Biochemist: A tryptophan stands out in this site, a broad aromatic ring on a strand with many acidic residues around it. What protein is this?

Structural biologist: A putative ATP-dependent zinc protease domain-containing protein from Planctomycetota, possibly just one domain of it. The structures and outcomes we discuss are all computed predictions, with no experiment behind them.

Biochemist: The target sequence is: MPSIKTWSLIAAMLLLGAAARTSLLSYASGEPAVLGETAVITEVNSGVEFTARVDTGAAVSSIHVEPQDVVIEDESPKPDENIDKRVLLKLENHEGEEAWVETRIEDYVEVRNAERAEHRYRVKLPLQCGEVQKFAMVNLNDRSTMTFRLLLGRDFLRDDFIVDVARSGPQPL

The starting design, a 70-residue minibinder, is: MIKIELIVSKEIVDKLDTGVIKEIEVEDEDGKKLTAVAFLLDDGKLLVGLEKESRIKVKGKVNPDVEIED

Here is the predicted structure of the unmutated complex.
């Protein structure tokens, strides 16, 4: 039996899809929106809301998905063979709100950190921040131990946002 | 990567619409009934995601191998 959550996500996806078309048709060469260190972001397909870190020091954006929640069509152990395949993802915010979405693997990236280099798939997700809605290329990463489950890098911020580092924003607990 | 075999009845698959995420019932190789989400592709392939409670006995990534029974 589909949950109330499932019905809400379907309805939200339809409404947000219409809003996205309206925004594109009414495109304004407007002034960039101003963000602080954090922002409230809604993933349009699922309706899942994130308190995101705004990170001008990061080139790429990243979203939390546990490895078990990434289901790739005919998955190959060679990452380049999975490009363009359909993928089912379970998105989960810091408060435990979760929903499955379907999308397509666009590519993968190598990400280095203090511990090791990793390969992460990237997908395109429609994100909404205030009145701005745009597709974001996000890498899939297990961020269960991190403060922020969505990180917005320069790839998302470019052209539509200015970051005011003196401005705080909402914080997850 | 851990592979797990899931069995889905043809009756359930026949009721699915392509391009819609839907909750379905599946069985593991021991006949235990599990709840999963399914996405039917245009070419007839079925993507199946297990809910967290169905994965509690498995550590690591699970890539389900889904069989459809007549």
């Amino acid at each position: 039996m589909p949950s109330i959550k499932t019905w809400s996500l379907i309805a939200a996806m339809l409404l947000l899809g219409a809003a996205a078309r309206t925004s594109l048709l009414s495109y304004a060469s407007g002034e960039p929106a101003v963000l602080g260190e954090t922002a409230v972001i809604t993933e349009v397909n699922s309706g899942v809301e994130f308190t995101a870190r705004v990170d001008t020091g990061a080139a790429v954006s990243s979203i939390h998905v546990e490895p078990q929640d990434v289901v790739i069509e005919d998955e190959s152990p060679k990452p380049d063979e999975n490009i363009d395949k359909r993928v089912l993802l379970k998105l989960e915010n810091h408060e435990g709100e979760e929903a499955w979405v379907e999308t397509r693997i666009e590519d993968y990236v190598e990400v280095r950190n203090a511990e090791r280099a990793e390969h992460r798939y990237r997908v395109k997700l429609p994100l909404q921040c205030g009145e701005v809605q745009k597709f974001a290329m996000v890498n899939l990463n297990d961020r269960s131990t991190m403060t922020f489950r969505l990180l917005l890098g320069r790839d998302f911020l470019r052209d539509d946002f200015i970051v005011d580092v003196a401005r705080s924003g909402p914080q997850p607990l | 990567m851990i592979k797990i075999e899931l069995i889905v009845s043809k009756e359930i698959v026949d009721k699915l619409d392509t391009g819609v995420i839907k909750e379905i019932e599946v069985e593991d190789e021991d006949g235990k009934k599990l709840t999963a989400v399914a996405f039917l592709l245009d070419d007839g392939k079925l993507l199946v995601g297990l809910e967290k409670e169905s994965r509690i006995k498995v550590k690591g990534k699970v890539n389900p191998d889904v069989e459809i029974e007549d």

Each round makes swaps in the binder, always on the running best. What does Glu23→Asp + Lys45→Pro do?

Structural biologist: It is predicted to destabilize the complex severely, leaving no reliable placement for the binder. Position 23, on strand 2, had no lasting contact, but Lys45, on strand 4, formed salt bridges with the target's Glu73 and Asp74. Proline removes that charge and suits strands poorly, making it the likelier cause. The starting design stays.

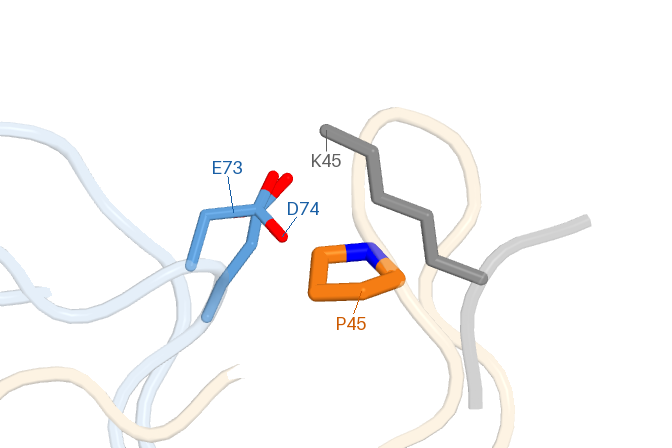
Lys45→Pro beside the target's Glu73 and Asp74, overlaid on the earlier pose, with the old side chain gray, the new one orange and target residues blue. These views use one predicted model apiece and draw its polar contacts as dashes; a bond that most other predictions lack is treated as absent in the text.

Biochemist: What about Glu23→Ala + Leu41→Lys + Gly49→Val?

Structural biologist: That variant is predicted to bind far worse, and its position is again uncertain. Leu41, on strand 3, lay against the target's Glu73 and Arg86, so lysine may be repelled by the arginine. Gly49, on strand 4, grazed the target's Val71, Leu88 and Trp100, where valine might not fit. The effects can't be separated.

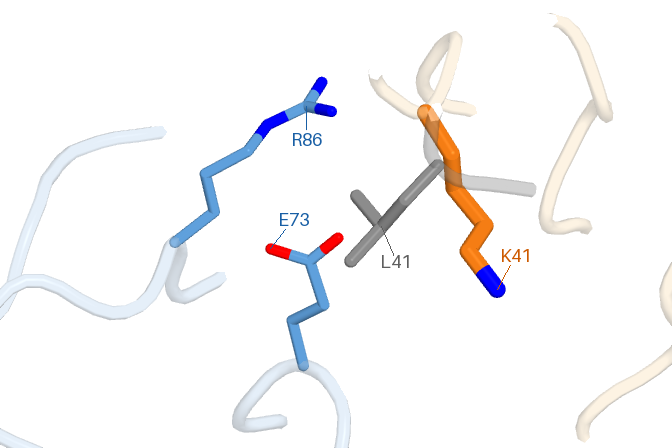
Leu41→Lys with the target's Glu73 and Arg86.

Biochemist: And Val37→Ile + Glu51→Phe + Arg55→His?

Structural biologist: The modelled interaction gets weaker. Ile37, on strand 3, still rests on the target's Trp100. But the loop residue Glu51 had a hydrogen bond to Trp100 and a salt bridge to the target's Lys90, and phenylalanine can make neither. On helix 2, His55 gives up the arginine's contacts with the target's Gln68 and Asp69. The binder's Ile21 also leaves the target's Leu88. Any of these losses could contribute, and the swaps are dropped.

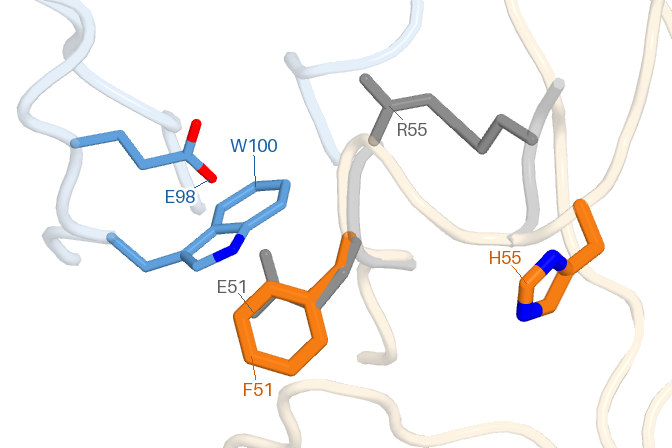
Arg55→His and Glu51→Phe with the target's Glu98 and Trp100, the old binder overlaid on the new pose.

Biochemist: How does Ile56→Lys + Asn63→Gln fare?

Structural biologist: It is predicted to stabilize the complex, and becomes the running best. On strand 5, Asn63 only brushed the target's Glu75, whereas the longer glutamine reaches it with a hydrogen bond. Position 56, on helix 2, has no regular contact before or after, but its neighbour Arg55 gains a salt bridge to the target's Glu66. Either swap could be responsible.

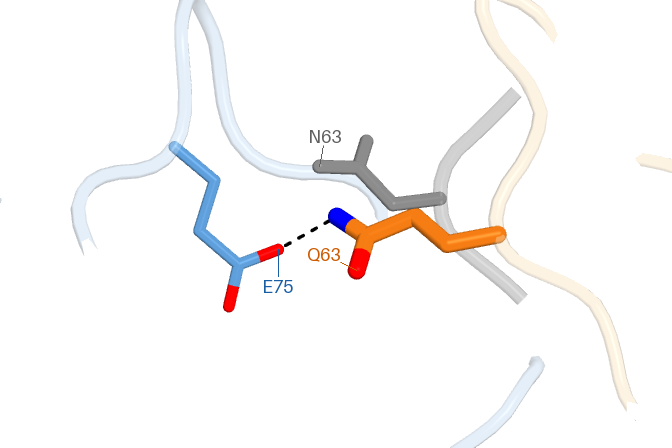
Asn63→Gln with the target's Glu75.

Biochemist: The binder's Glu51 sits near the target's Glu98, a like charge. What happens with Glu51→Arg?

Structural biologist: It is predicted to be very harmful. Arginine finds no lasting partner, the bonds to the target's Lys90 and Trp100 disappear, and the binder shifts, with its Arg55 losing the target's Glu66. A long, positive side chain may be unwelcome so near Lys90.

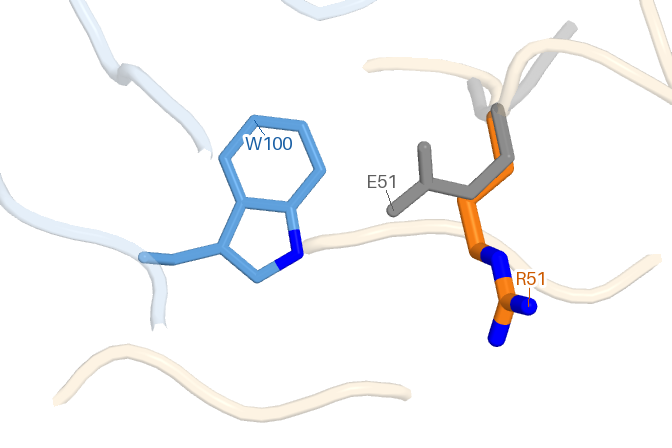
Glu51→Arg with the target's Trp100, the old binder overlaid on the new pose.

Biochemist: And Glu51→Gln?

Structural biologist: That is predicted to be harmless, though no improvement, so it isn't kept. Glutamine preserves the hydrogen bond to the target's Trp100 while shedding both the attraction to Lys90 and the repulsion from Glu98. Those charge effects may roughly cancel, and the hydrogen bond looks like the more useful feature.

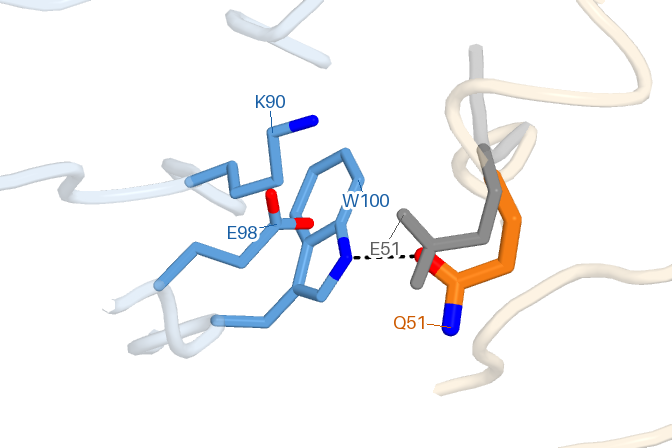
Glu51→Gln with the target's Lys90, Glu98 and Trp100.

Biochemist: What comes of Ser9→Lys + Phe39→Leu + Glu51→Gln?

Structural biologist: The modelled interaction gets stronger, and all three swaps enter the running best. Leu39, on strand 3, covers the target's Leu88 and Glu102 as phenylalanine did, Gln51 holds Trp100, and position 9, on strand 1, makes no regular contact. The binder's Asp42 and Asp43 now form salt bridges with the target's Arg86, which the binder's Leu47 leaves. Perhaps the smaller leucine lets that loop settle differently, but neither it nor Lys9 is tested alone.

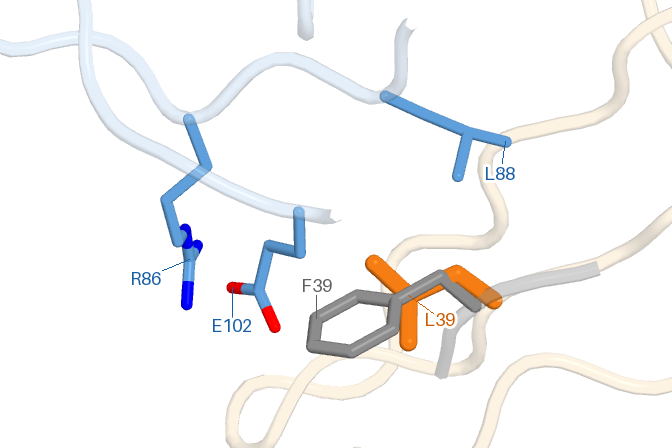
Phe39→Leu with the target's Arg86, Leu88 and Glu102.

Biochemist: What about Val37→Phe + Leu41→Gln + Val48→Ile?

Structural biologist: The combination is predicted to destabilize the complex greatly, and no dependable arrangement emerges. Val37 sat against the target's Trp100, where a phenyl ring could be too bulky. Glutamine puts a polar group where Leu41 met the target's Glu73 and Arg86. Val48, on strand 4, only skimmed the target's Val71. No single swap can be blamed.

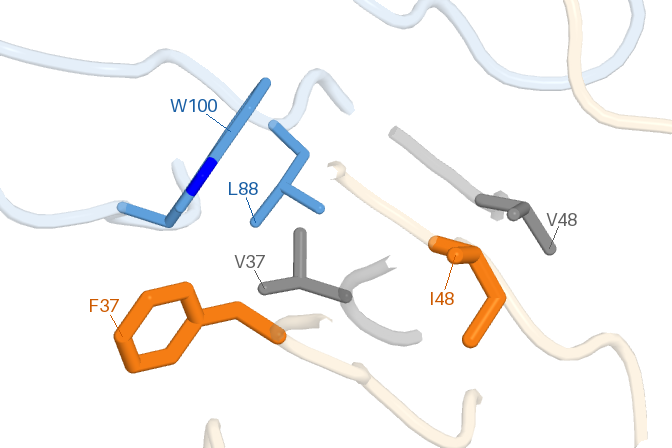
Val37→Phe and Val48→Ile with the target's Leu88 and Trp100.

Biochemist: How does Lys45→Asn do?

Structural biologist: It is predicted to bind much worse. Asparagine makes a hydrogen bond to the target's Glu73, but the salt bridges and the contact with Asp74 are gone. Removing a positive charge near the target's Arg86 apparently doesn't compensate.

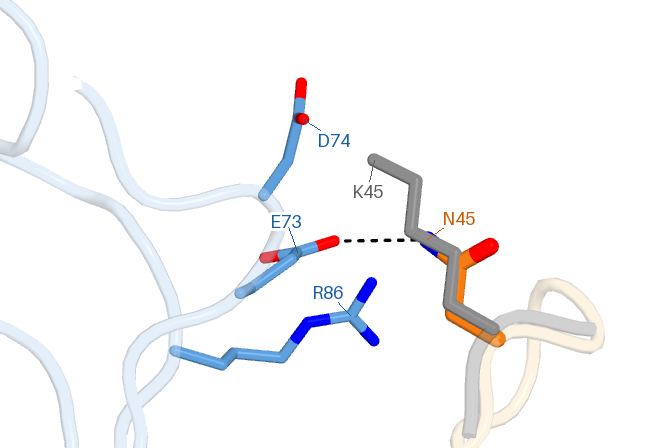
Lys45→Asn with the target's Glu73, Asp74 and Arg86.

Biochemist: And Lys45→Ala?

Structural biologist: Here the modelled interaction gets far weaker. Alanine holds no contact with the target at all. These two single swaps suggest that the acidic loop needs lysine's reach and positive charge, so Lys45 stays.

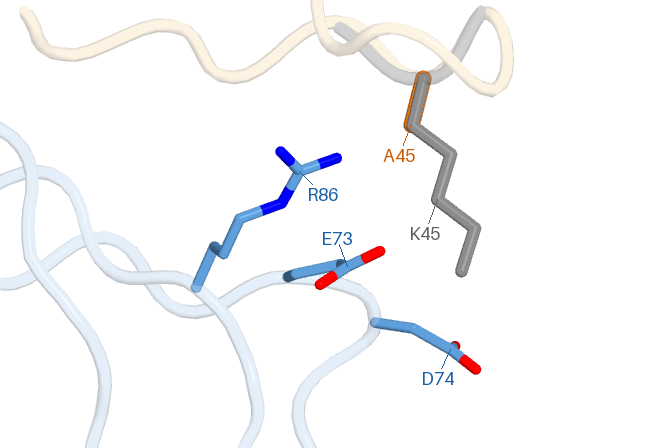
Lys45→Ala with the target's Glu73, Asp74 and Arg86.

Biochemist: What does Leu50→His + Gln51→Leu + Val62→Leu give?

Structural biologist: That set is predicted to be strongly harmful. His50, on strand 4, stays at the fringe of the target's Asp69 and Trp100, and Leu62, on strand 5, loses a faint contact with its Gln68. Leu51 cannot hydrogen-bond to Trp100. The binder's Lys61 picks up the target's Glu75 and Val70 backbone, without rescuing the design. I suspect position 51, since phenylalanine and arginine there also lose that bond and fare poorly, but it isn't isolated here.

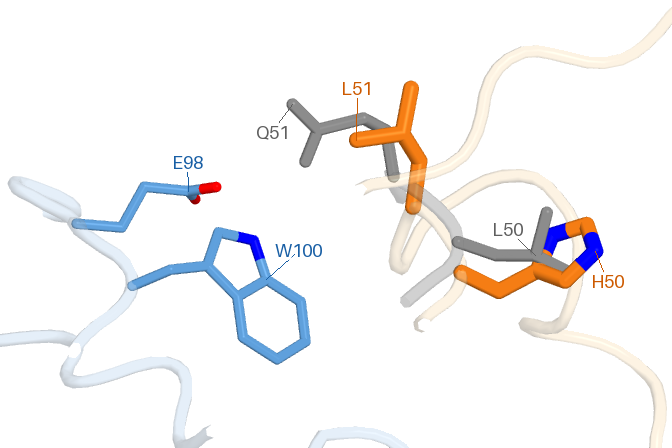
Leu50→His and Gln51→Leu with the target's Glu98 and Trp100.

Biochemist: What about Leu41→Ser?

Structural biologist: This one swap is predicted to destabilize the complex sharply. Serine still touches the target's Arg86 but no longer reaches Glu73, and the binder's Lys45 loses its hold on the target's Asp74. Leucine's nonpolar bulk probably both covers the stems of those charged side chains and helps position the lysine.

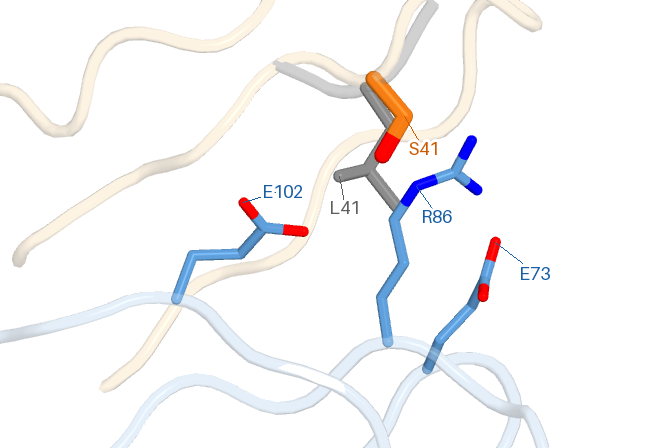
Leu41→Ser with the target's Glu73, Arg86 and Glu102.

Biochemist: And Ile21→Asn + Leu39→Asp?

Structural biologist: The binder is predicted to bind far worse, with no trustworthy docking. Ile21, in a loop, nestled against the target's Leu88, Trp100 and Val101, while Leu39 covered Leu88 and Glu102. Both replacements bring polar groups to a greasy patch, and aspartate would also face the negative Glu102. Either could be enough.

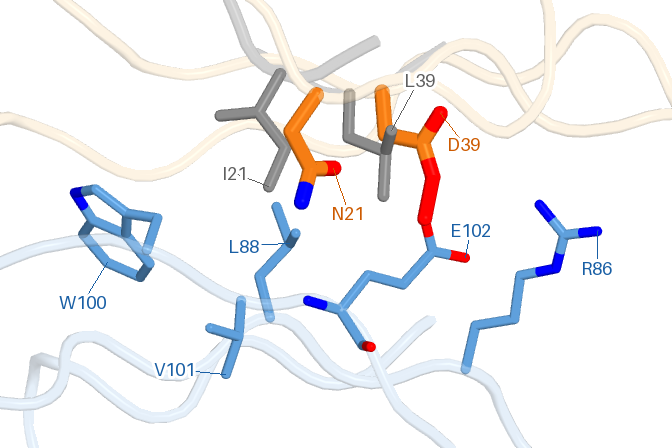
Ile21→Asn and Leu39→Asp with the target's Arg86, Leu88, Trp100, Val101 and Glu102.

Biochemist: How does Ile21→Tyr fare?

Structural biologist: It is predicted to be highly harmful. The binder has no credible placement, so there are no new contacts to explain why. Tyrosine's extra length or its hydroxyl may fit badly where isoleucine met the target's Leu88, Trp100 and Val101.

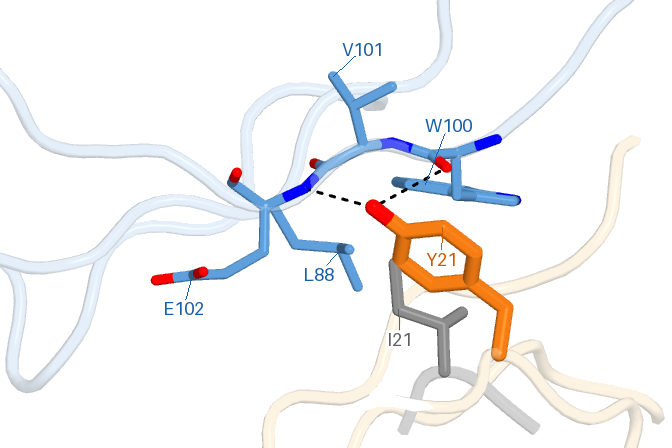
Ile21→Tyr with the target's Leu88, Trp100, Val101 and Glu102.

Biochemist: And Ile21→Phe + Leu39→His + Gln63→Asn?

Structural biologist: The modelled interaction is about unchanged, so the running best stays. Phe21 keeps isoleucine's contacts and adds the target's Glu102. His39 keeps leucine's and hydrogen-bonds to Glu102, while Asn63 bonds to the target's Glu75. In exchange, the binder's Gln51 loses its bond to Trp100, which is thus not indispensable, and its Leu41 leaves Glu73. A ring can fit at 21, at least in this company, which points toward the hydroxyl as tyrosine's problem.

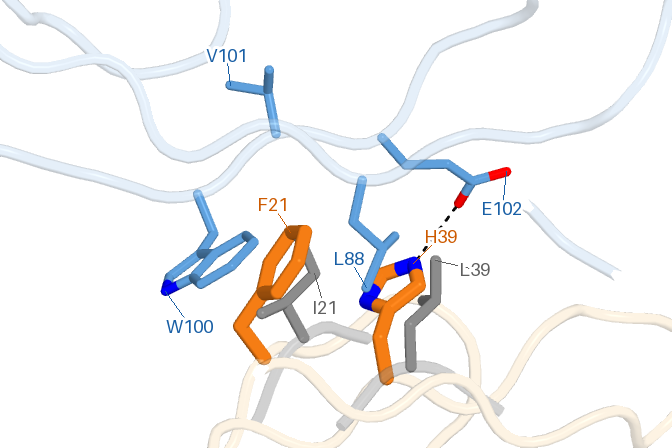
Ile21→Phe and Leu39→His with the target's Leu88, Trp100, Val101 and Glu102.

Biochemist: What happens with Asp42→Ala + Lys45→Glu + Lys61→Phe?

Structural biologist: The variant is predicted to bind much worse, and where it would sit is unclear. Alanine removes the salt bridge from the binder's loop to the target's Arg86, and phenylalanine replaces a loop lysine that lay along the target's Pro67 and Gln68. Glu45 would put a negative charge beside the target's Glu73 and Asp74. Given the single swaps at 45, that alone might suffice.

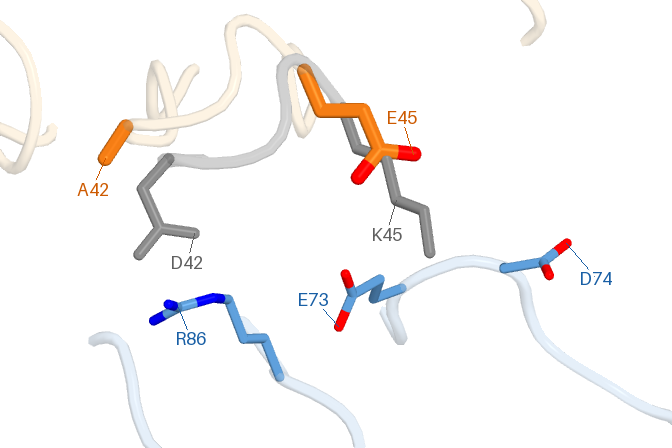
Lys45→Glu and Asp42→Ala with the target's Glu73, Asp74 and Arg86.

Biochemist: What about Arg55→Gln?

Structural biologist: It is predicted to be helpful, and joins the running best. Arginine had salt bridges to the target's Glu66 and Asp69 and leaned on Gln68, but it also sat close to the positive Lys90. Glutamine merely brushes Gln68. The binder's Lys52 moves away from both Glu66 and Lys90, its Met1 settles against the target's Pro67 and Gln68, and its Leu47 reaches Val71. Less repulsion and new packing may outweigh the lost salt bridges. Histidine at 55 came with two other swaps, so it offers no clean comparison.

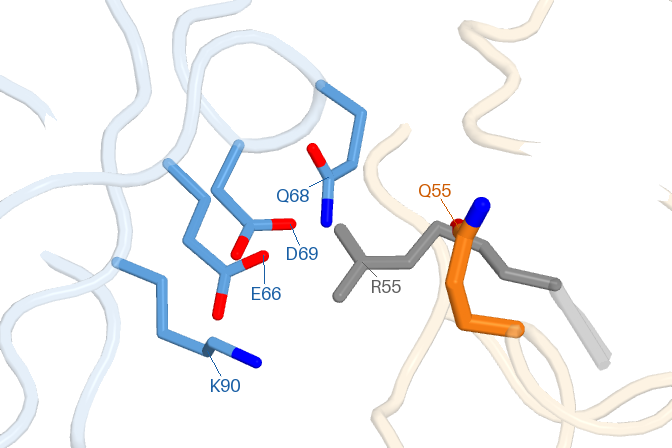
Arg55→Gln with the target's Glu66, Gln68, Asp69 and Lys90.

Biochemist: And Asp43→Asn + Asp65→Val + Asp70→Glu?

Structural biologist: Those swaps are predicted to be harmless but bring no gain, and aren't kept. Binder positions 65, on strand 5, and 70, at the chain's end, have no regular contacts. Asn43 turns a repulsion from the target's Glu73 into a hydrogen bond, but gives up the salt bridge to Arg86. The binder's Lys45 loses its bridge to Glu73 yet keeps Asp74, hinting that Asp74 is its more important partner.

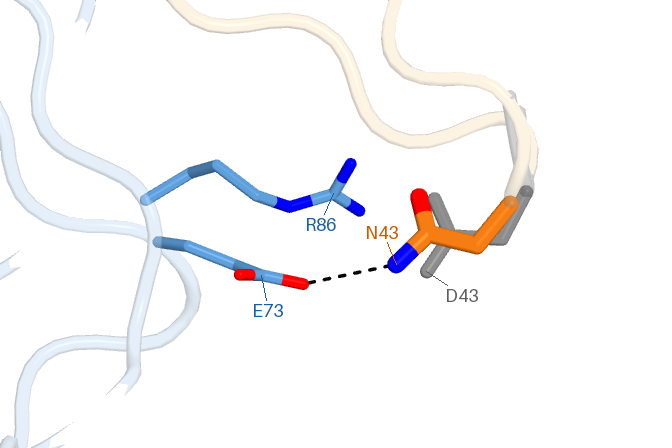
Asp43→Asn with the target's Glu73 and Arg86.

Biochemist: Which design comes out best overall?

Structural biologist: The one carrying Ser9→Lys + Phe39→Leu + Glu51→Gln + Arg55→Gln + Ile56→Lys + Asn63→Gln. It is predicted to bind far better than the start, with a confidently modelled interface. Its sequence is: MIKIELIVKKEIVDKLDTGVIKEIEVEDEDGKKLTAVALLLDDGKLLVGLQKESQKKVKGKVQPDVEIED

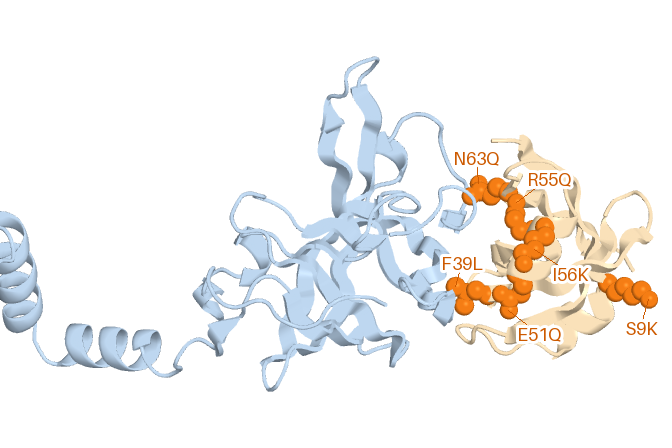
The final complex, with the target pale blue, the binder pale orange and the side chains that differ from the start as orange spheres.

Biochemist: So what does this target want from a binder?

Structural biologist: The predictions favor nonpolar cover for the target's Leu88, Trp100 and Val101, supplied by the binder's Ile21, Val37, Leu39 and Leu47. Phenylalanine at 21 and histidine at 39 are tolerated in combination. They also favor lysine at binder position 45, reaching the target's Glu73 and Asp74, with leucine at 41 beside it and aspartates at 42 and 43 facing the target's Arg86.

Binder position 51 suits glutamine or glutamate, able to hydrogen-bond to Trp100, and 55 does better with neutral glutamine than with arginine. Around the edge of the final model, the binder's Lys52 pairs with the target's Glu92 and Glu98, its Lys61 pairs with Glu66 and Asp142, and its Gln63 bonds to the Val70 backbone, though none of these is tested alone.

The clearest things to avoid are losing the lysine at 45, serine at 41, tyrosine at 21 and arginine at 51. Although the site is acidic, the predictions favor positive charge only in selected places, where it reaches a carboxylate without crowding the target's Lys90.